Side-chain swaps in a minibinder designed against a DUF1499 protein

The target was a DUF1499 domain-containing protein from Oceanospirillaceae. Its binding site combined hydrophobic loop residues, polar strand residues and a helix bearing charges of both signs, with a further contribution from the N-terminal segment. All structures and binding outcomes described here were predicted by computation, and none was measured in an experiment.

Target sequence: MKKNSRLTWWIPALLYLAGCSSQAPSDLGLHDGRLAPCPGTPNCVGSEYPDSAEWVAPLNFSDPAPQAWARLQARVQAQGGQIESVSDIYMWATYRSKLLRFIDDVEFRLDAEQQRIQLRSASRLGYSDLGVNRERIEALRSTFATE

Starting minibinder, 94 residues: GDEEIEERLEAVIEKGQEALEQNLSPEEMQDVLRELSQDMISIIKSMSPEQRRRYAREFVEFYRDAFFFAQMSGALNEAAQELMEELQELIESI

Here is the predicted structure of the unmutated complex.
């Protein structure tokens, strides 16, 4: 058994993953005014659809909505997220893991009327994320509080 | 302190990234995975509980990448599984 044949198999797989993980998924954005539902895989969590197993609570705030929105942007950046797009009511950020350069997409929708920020955090690749997307949201919830 | 911990964490990631840039056999990839997991376990064990909470997200992200890496390489032998389980248990204890 020769090492070269095994290494050759590995190289295309790694290069393919790096290339594919850079493409933004088509379900980003608002669809009928809401973030997309999670596709049913455990590597996605979201707040828009309370019935789902992937459900997580939205972020609540009591300060003025523009201040909460700006604070969220700062907390996302401090947590290592790269803001790719942001408007008055929608934000898309990416988180790239250091070792394998996995990309997770994290989206937010500001609901100023209900003083909530809806969210979705999903990996682009794989089936299970071993809890990474849920942990990210819960860590963010902790730092998003005004205190 | 935290600066030393951050330097050690960065060293683990850098070692893994350098290994991934090489054309390694599956056996060599298993050795790298073992070494990185042992290094991470050592770092976690050297931390106070407050430090562990402060860096918890780094550990969880590393574990996901390491687990996926093991699956891709065909590297889930019994010894590698035992180290991944030890790492998971440490992370969950935080």

The starting binder met the target mainly through its third helix, which lay against the target's S97 to D104 stretch and its D129 to R136 region. Binder helix 1 touched the target's K98 to L100 loop, and helix 2 reached target R6 and W10. Each mutant was made from, and compared with, the best design up to that point, called the baseline. All swaps refer to binder residues.

R64Q reduced predicted binding. In the starting design, this helix 3 arginine formed a salt bridge with target D104, hydrogen-bonded to target S123 and rested against target F102, D129 and V132. The mutant could not be placed on the target with confidence. Glutamine can form hydrogen bonds but is shorter and neutral, so the loss probably reflected both the missing charge and the reduced reach.

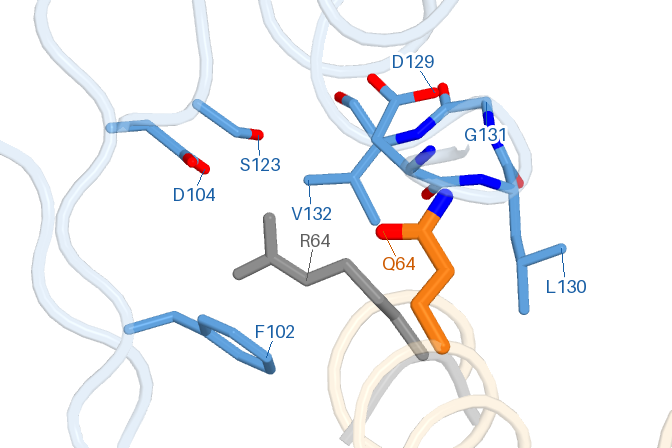
Binder swap R64Q laid onto the baseline pose near target F102, D104, S123 and D129, with the old side chain in gray, the new one in orange and target residues in blue. The close-ups each come from a single predicted structure, whose polar contacts are dashed; the discussion ignores those that don't recur across predictions.

Computed binding went down with R57K/D65E. On helix 3, R57 had touched target E135 while sitting near the like charge of target R136. Binder D65 had hydrogen-bonded to target S97 and to the backbone of target L99 and L100. No reliable pose emerged for the mutant. Both swaps preserved charge, which pointed to geometry: the extra methylene of glutamate may have displaced the carboxylate from the loop backbone, although the effects of the two swaps were not separated.

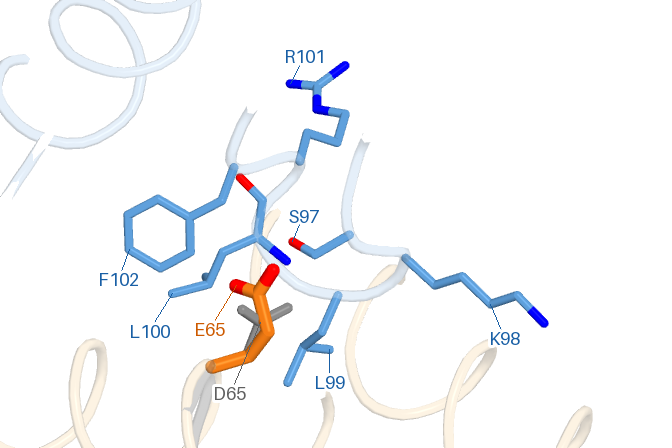
Binder swap D65E laid onto the baseline pose beside target S97, K98, L99 and L100.

E61H gave a predicted loss. The original glutamate, also on helix 3, lay against target S97, and the histidine mutant had no dependable placement. That contact alone did not explain the result. With target K98 and R136 in the neighborhood, a flexible acidic side chain may have suited the position better than a largely neutral ring.

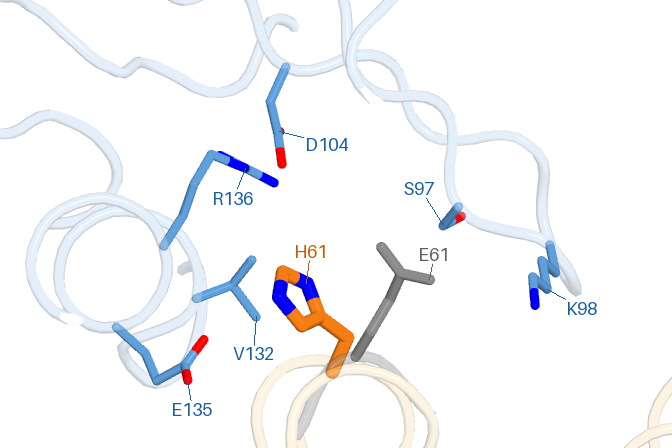
Binder swap E61H superimposed on the baseline pose, with target S97, K98, D104 and R136.

With M72L, predicted binding was essentially unchanged, and the swap was not kept. The methionine, farther along helix 3, had touched target A13, whereas leucine found no consistent partner. Binder F68 also lost its contact with target L17. These hydrophobic contacts with the target's N-terminal segment therefore seemed to contribute little.

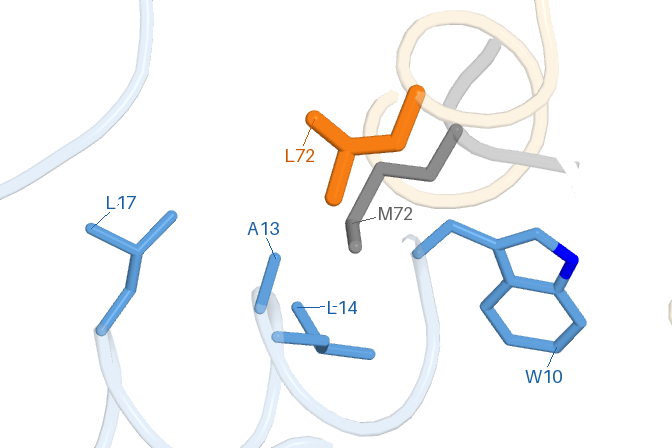
Binder swap M72L near target W10, A13, L14 and L17.

R64K lowered computed binding. Lysine retained the positive charge that had paired with target D104, yet the model did not settle on a bound arrangement. Charge alone was apparently insufficient. The flat guanidinium group of arginine can donate hydrogen bonds in several directions while lying against neighboring side chains, and a single amine probably could not serve target D104 and S123 in the same way.

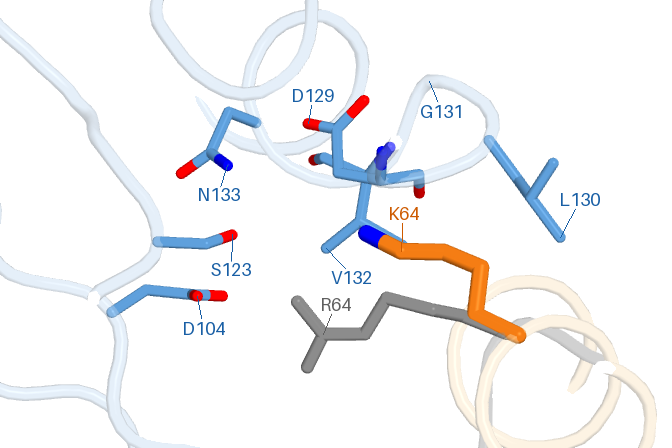
Binder swap R64K laid onto the baseline pose among target D104, S123, D129 and V132.

Predicted binding was reduced for R64T, and the mutant's position on the target was uncertain. Threonine is neutral and was probably much too short to reach target D104 and S123 or to fill the space between target F102 and V132. Its branching next to the backbone also makes it less favorable in a helix than arginine.

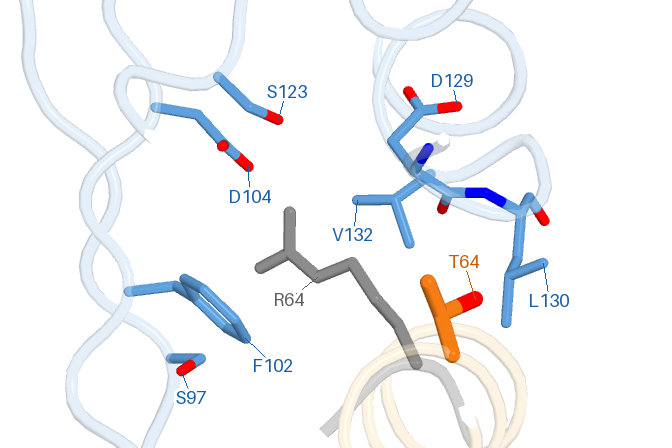
Binder swap R64T superimposed on the baseline pose, with target F102, D104, S123 and V132.

The double mutant Q17E/V60Y showed a predicted loss. Q17, on helix 1, had hydrogen-bonded to the backbone of target K98, and V60, on helix 3, had rested on target V132. The mutant yielded no trustworthy complex. Glutamate lacks the hydrogen-bond donor of glutamine, and tyrosine may have been too bulky for the space held by valine. Either swap, or both, could have been responsible.

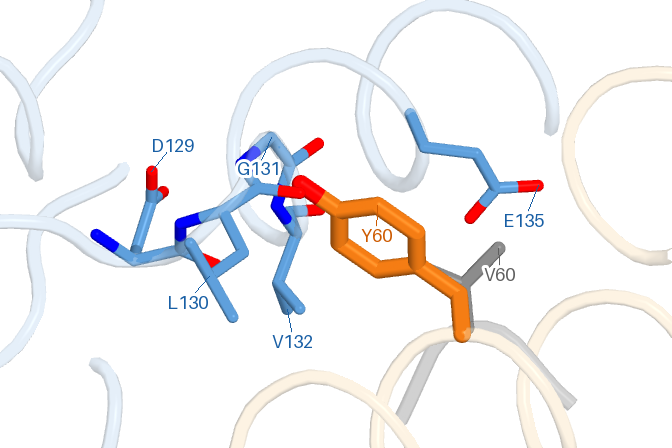
Binder swap V60Y laid onto the baseline pose beside target G131, V132 and E135.

For E61F, computed binding went down. Phenylalanine replaced the glutamate next to target S97, and the binding mode became uncertain, as it had with histidine. Both substitutes put a rigid ring in place of a negative charge in polar surroundings, so the two results could not distinguish a need for the charge from an intolerance of bulk.

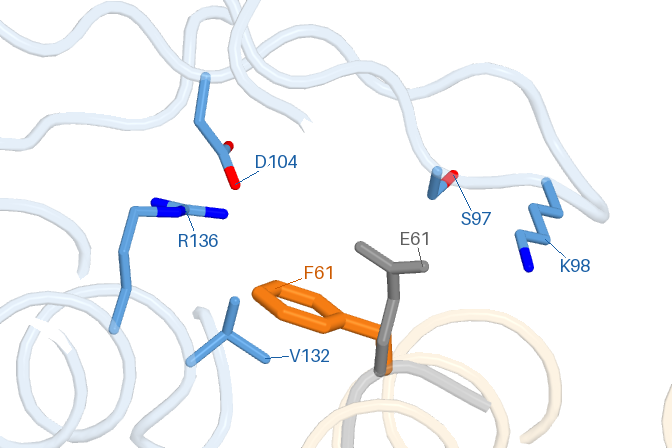
Binder swap E61F laid onto the baseline pose near target S97, K98, V132 and R136.

A56K produced a large predicted gain and became the baseline. The alanine on helix 3 had made no persistent contact with the target, whereas lysine reached target E135. Binder R57 gained contacts with target R136 and A139, and binder I13 with target L99. Meanwhile, the salt bridge from binder E58 to target K98 disappeared, as did the contacts of binder F68 with target L17 and binder F69 with target L100. A long, positive side chain beside an acidic residue plausibly helped seat the binder against the target helix, outweighing those losses.

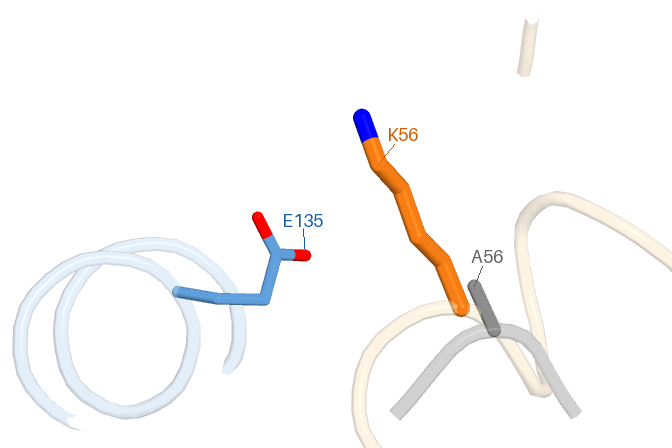
Binder swap A56K beside target E135.

K56Y reduced predicted binding relative to the new baseline. Tyrosine still lay against target E135, and binder F69 regained target L100. However, binder I13 lost target L99, and binder R57 lost target Q79 and R136. Simply touching target E135 did not appear to be enough, which suggested that the charge or flexibility of lysine mattered.

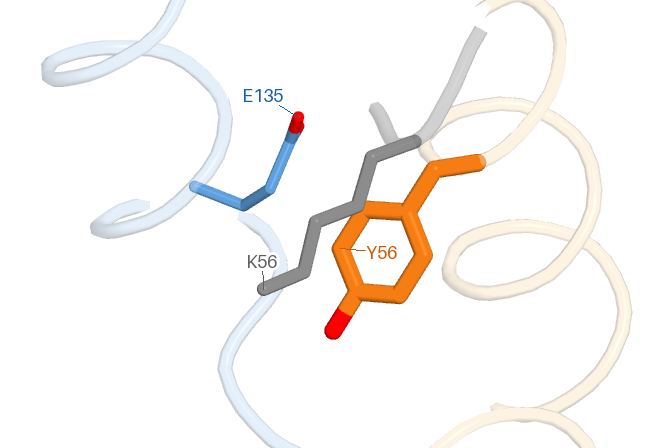
Binder swap K56Y beside target E135.

Computed binding fell sharply with F67D. The phenylalanine on helix 3 had lain against L130 in a target loop, and no confident complex was obtained once it was replaced. Aspartate offers little nonpolar surface and is costly to shield from water beside a leucine, so the swap probably disrupted an important hydrophobic patch.

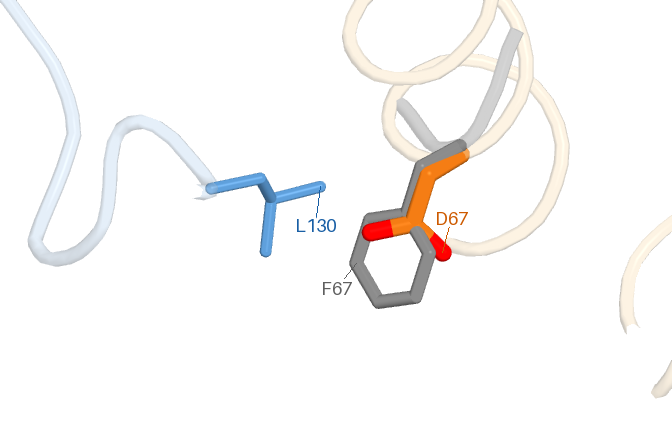
Binder swap F67D superimposed on the baseline pose next to target L130.

L20I/K56N resulted in a predicted loss. L20, on helix 1, had rested against target L99 and L100, which isoleucine only grazed. Asparagine at binder position 56 likewise made only marginal contact with target E135. Binder R57 lost target R136 and binder V60 lost target E135, and gains elsewhere, including a restored salt bridge from binder E58 to target K98, did not compensate. Each swap loosened a contact, so neither could be assigned the whole effect.

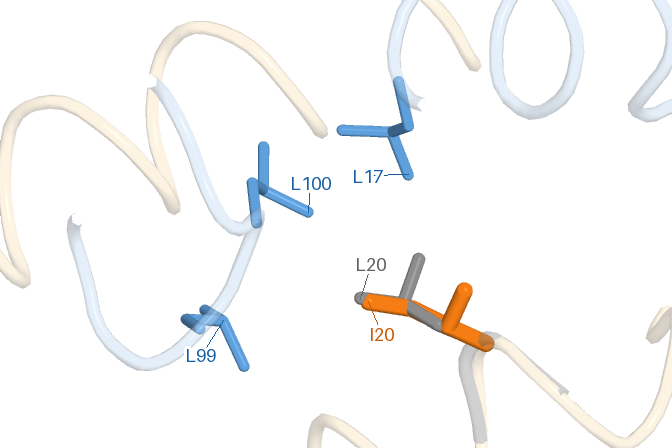
Binder swap L20I near target L17, L99 and L100, with the old binder laid onto the new pose.

D65L greatly reduced predicted binding. In the baseline, the aspartate hydrogen-bonded to target S97 and the backbone of target L99 while touching target L99 and L100. The leucine mutant could not be positioned reliably. Although the neighboring target side chains were hydrophobic, the role of this position appeared to be polar, and leucine had no means of accepting hydrogen bonds from the loop.

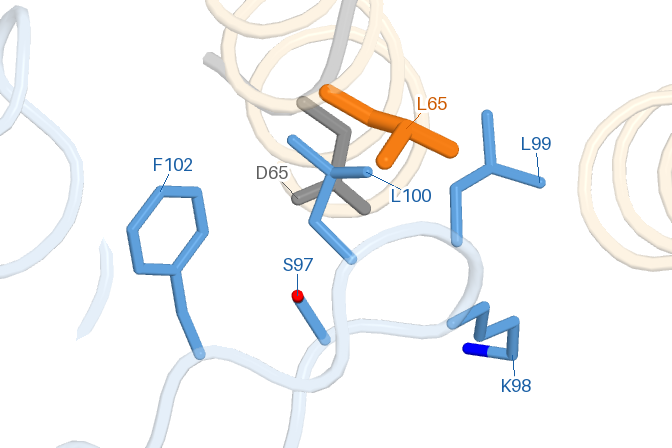
Binder swap D65L laid onto the baseline pose, with target S97, L99, L100 and F102.

A large predicted loss followed R64E, and the bound arrangement was left unresolved. The charge reversal removed the salt bridge to target D104 and would have directed a carboxylate toward that residue and target D129. Any relief of repulsion between the arginine and nearby target R136 was evidently too small to compensate. Together with the glutamine, lysine and threonine mutants, this suggested that the site favored the length, charge and hydrogen-bonding pattern of arginine in combination.

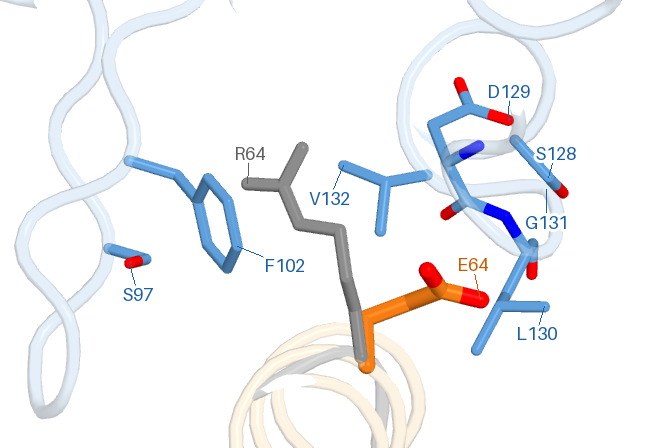
Binder swap R64E laid onto the baseline pose among target F102, S128, D129 and V132.

F62L/F69L improved predicted binding, and both helix 3 swaps were carried forward with A56K. F62 had rested on target L99, whereas L62 only brushed target K98. At binder position 69, a marginal contact with target L100 became a firm one. Binder E61 gained a salt bridge with target R136, although it also approached the like charge of target D104 and lost a hydrogen bond to the target K98 backbone. Binder I13 and L20 lost contacts with target L99 and L100, respectively. The smaller leucines may have let helix 3 settle more favorably along the loop, but neither swap was tested alone.

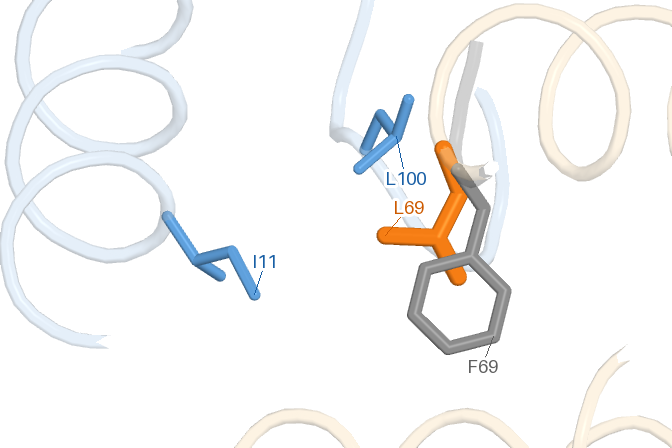
Binder swap F69L near target I11 and L100, with the old binder laid onto the new pose.

With N23S/D65Y, computed binding dropped steeply. N23, in the loop after binder helix 1, had touched and hydrogen-bonded to target T8, whereas serine made no lasting contact. Tyrosine at binder position 65 lay against target L100 and F102 but lacked the aspartate's hydrogen bonds to target S97 and the backbone of target K98, L99 and L100. The binder also adopted a different pose. Loss of that network was a likely cause, given the D65L result, though a contribution from N23S could not be excluded.

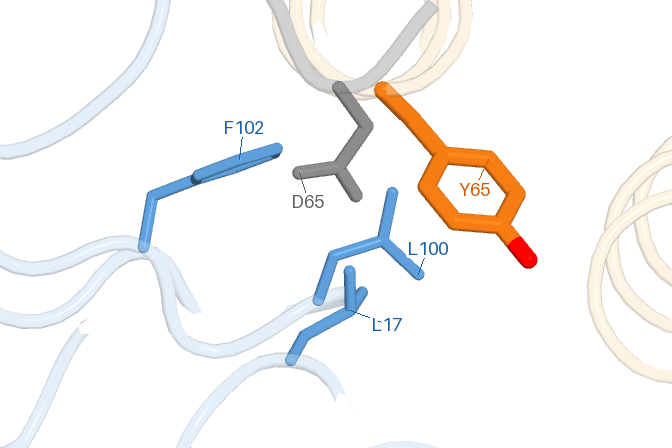
Binder swap D65Y near target L17, L100 and F102, with the old binder laid onto the new pose.

R57S raised computed binding and was added to the baseline. The arginine had contacted target Q79, E135, R136 and A139, of which serine retained only E135. Salt bridges appeared elsewhere, between binder K56 and target E135 and between binder E28 and target R6. Removing a bulky cation may have eased repulsion from target R136 and left target E135 freer to pair with the lysine. A side chain with fewer contacts of its own could thus favor the interface as a whole.

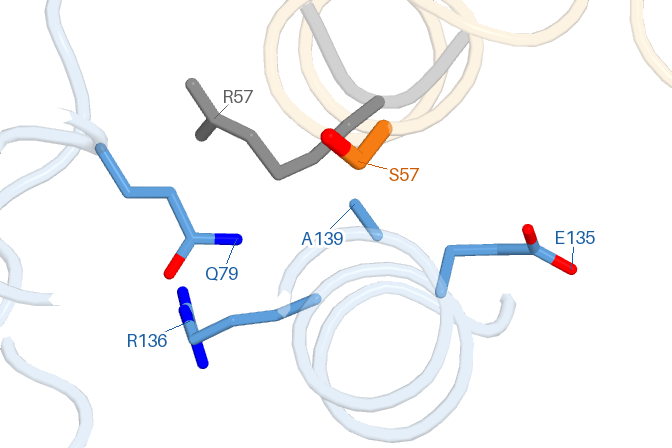
Binder swap R57S, with target Q79, E135, R136 and A139.

The best design overall was A56K/R57S/F62L/F69L. Its predicted binding was greatly improved over that of the starting design, and its interface was modelled with confidence.

Final minibinder sequence: GDEEIEERLEAVIEKGQEALEQNLSPEEMQDVLRELSQDMISIIKSMSPEQRRRYKSEFVELYRDAFFLAQMSGALNEAAQELMEELQELIESI

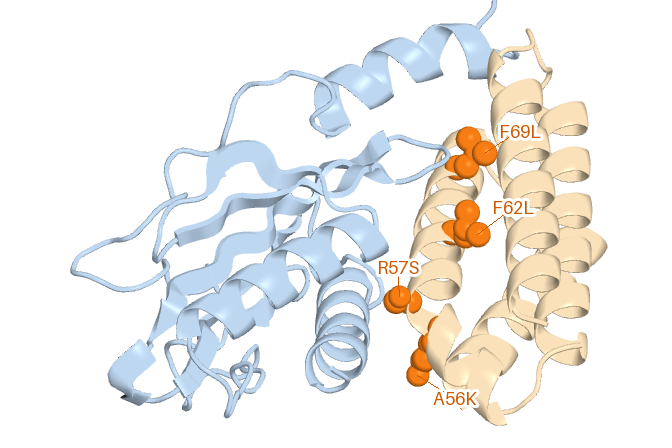
The whole final complex, with the target in pale blue, the binder in pale orange and the side chains changed by A56K/R57S/F62L/F69L as orange spheres.

Taken together, the predictions favored a binder whose third helix carried two polar anchors: arginine at position 64, engaging target D104 and S123, and aspartate at 65, hydrogen-bonding to target S97 and the adjoining loop backbone. Facing the charged target helix, they favored lysine at binder position 56 for target E135, a small serine at 57, and glutamate at 61 near target R136. Hydrophobic side chains flanked this polar center, with binder F67 against target L130 and binder V60 against target V132. Leucines at binder positions 62 and 69 were preferred as a pair over phenylalanines, with L69 resting on target L100, while position 72 accepted methionine or leucine.

The predictions disfavored every replacement tested for binder R64, every mutant lacking D65, rings at position 61, tyrosine in place of K56 and aspartate at 67. The evidence against swaps at binder positions 17, 20, 23 and 60 was less direct, because each was changed only alongside another residue. In general, the favored designs kept the polar anchors exactly as they were and matched the nearby target charges, without adding hydrophobic bulk at polar positions.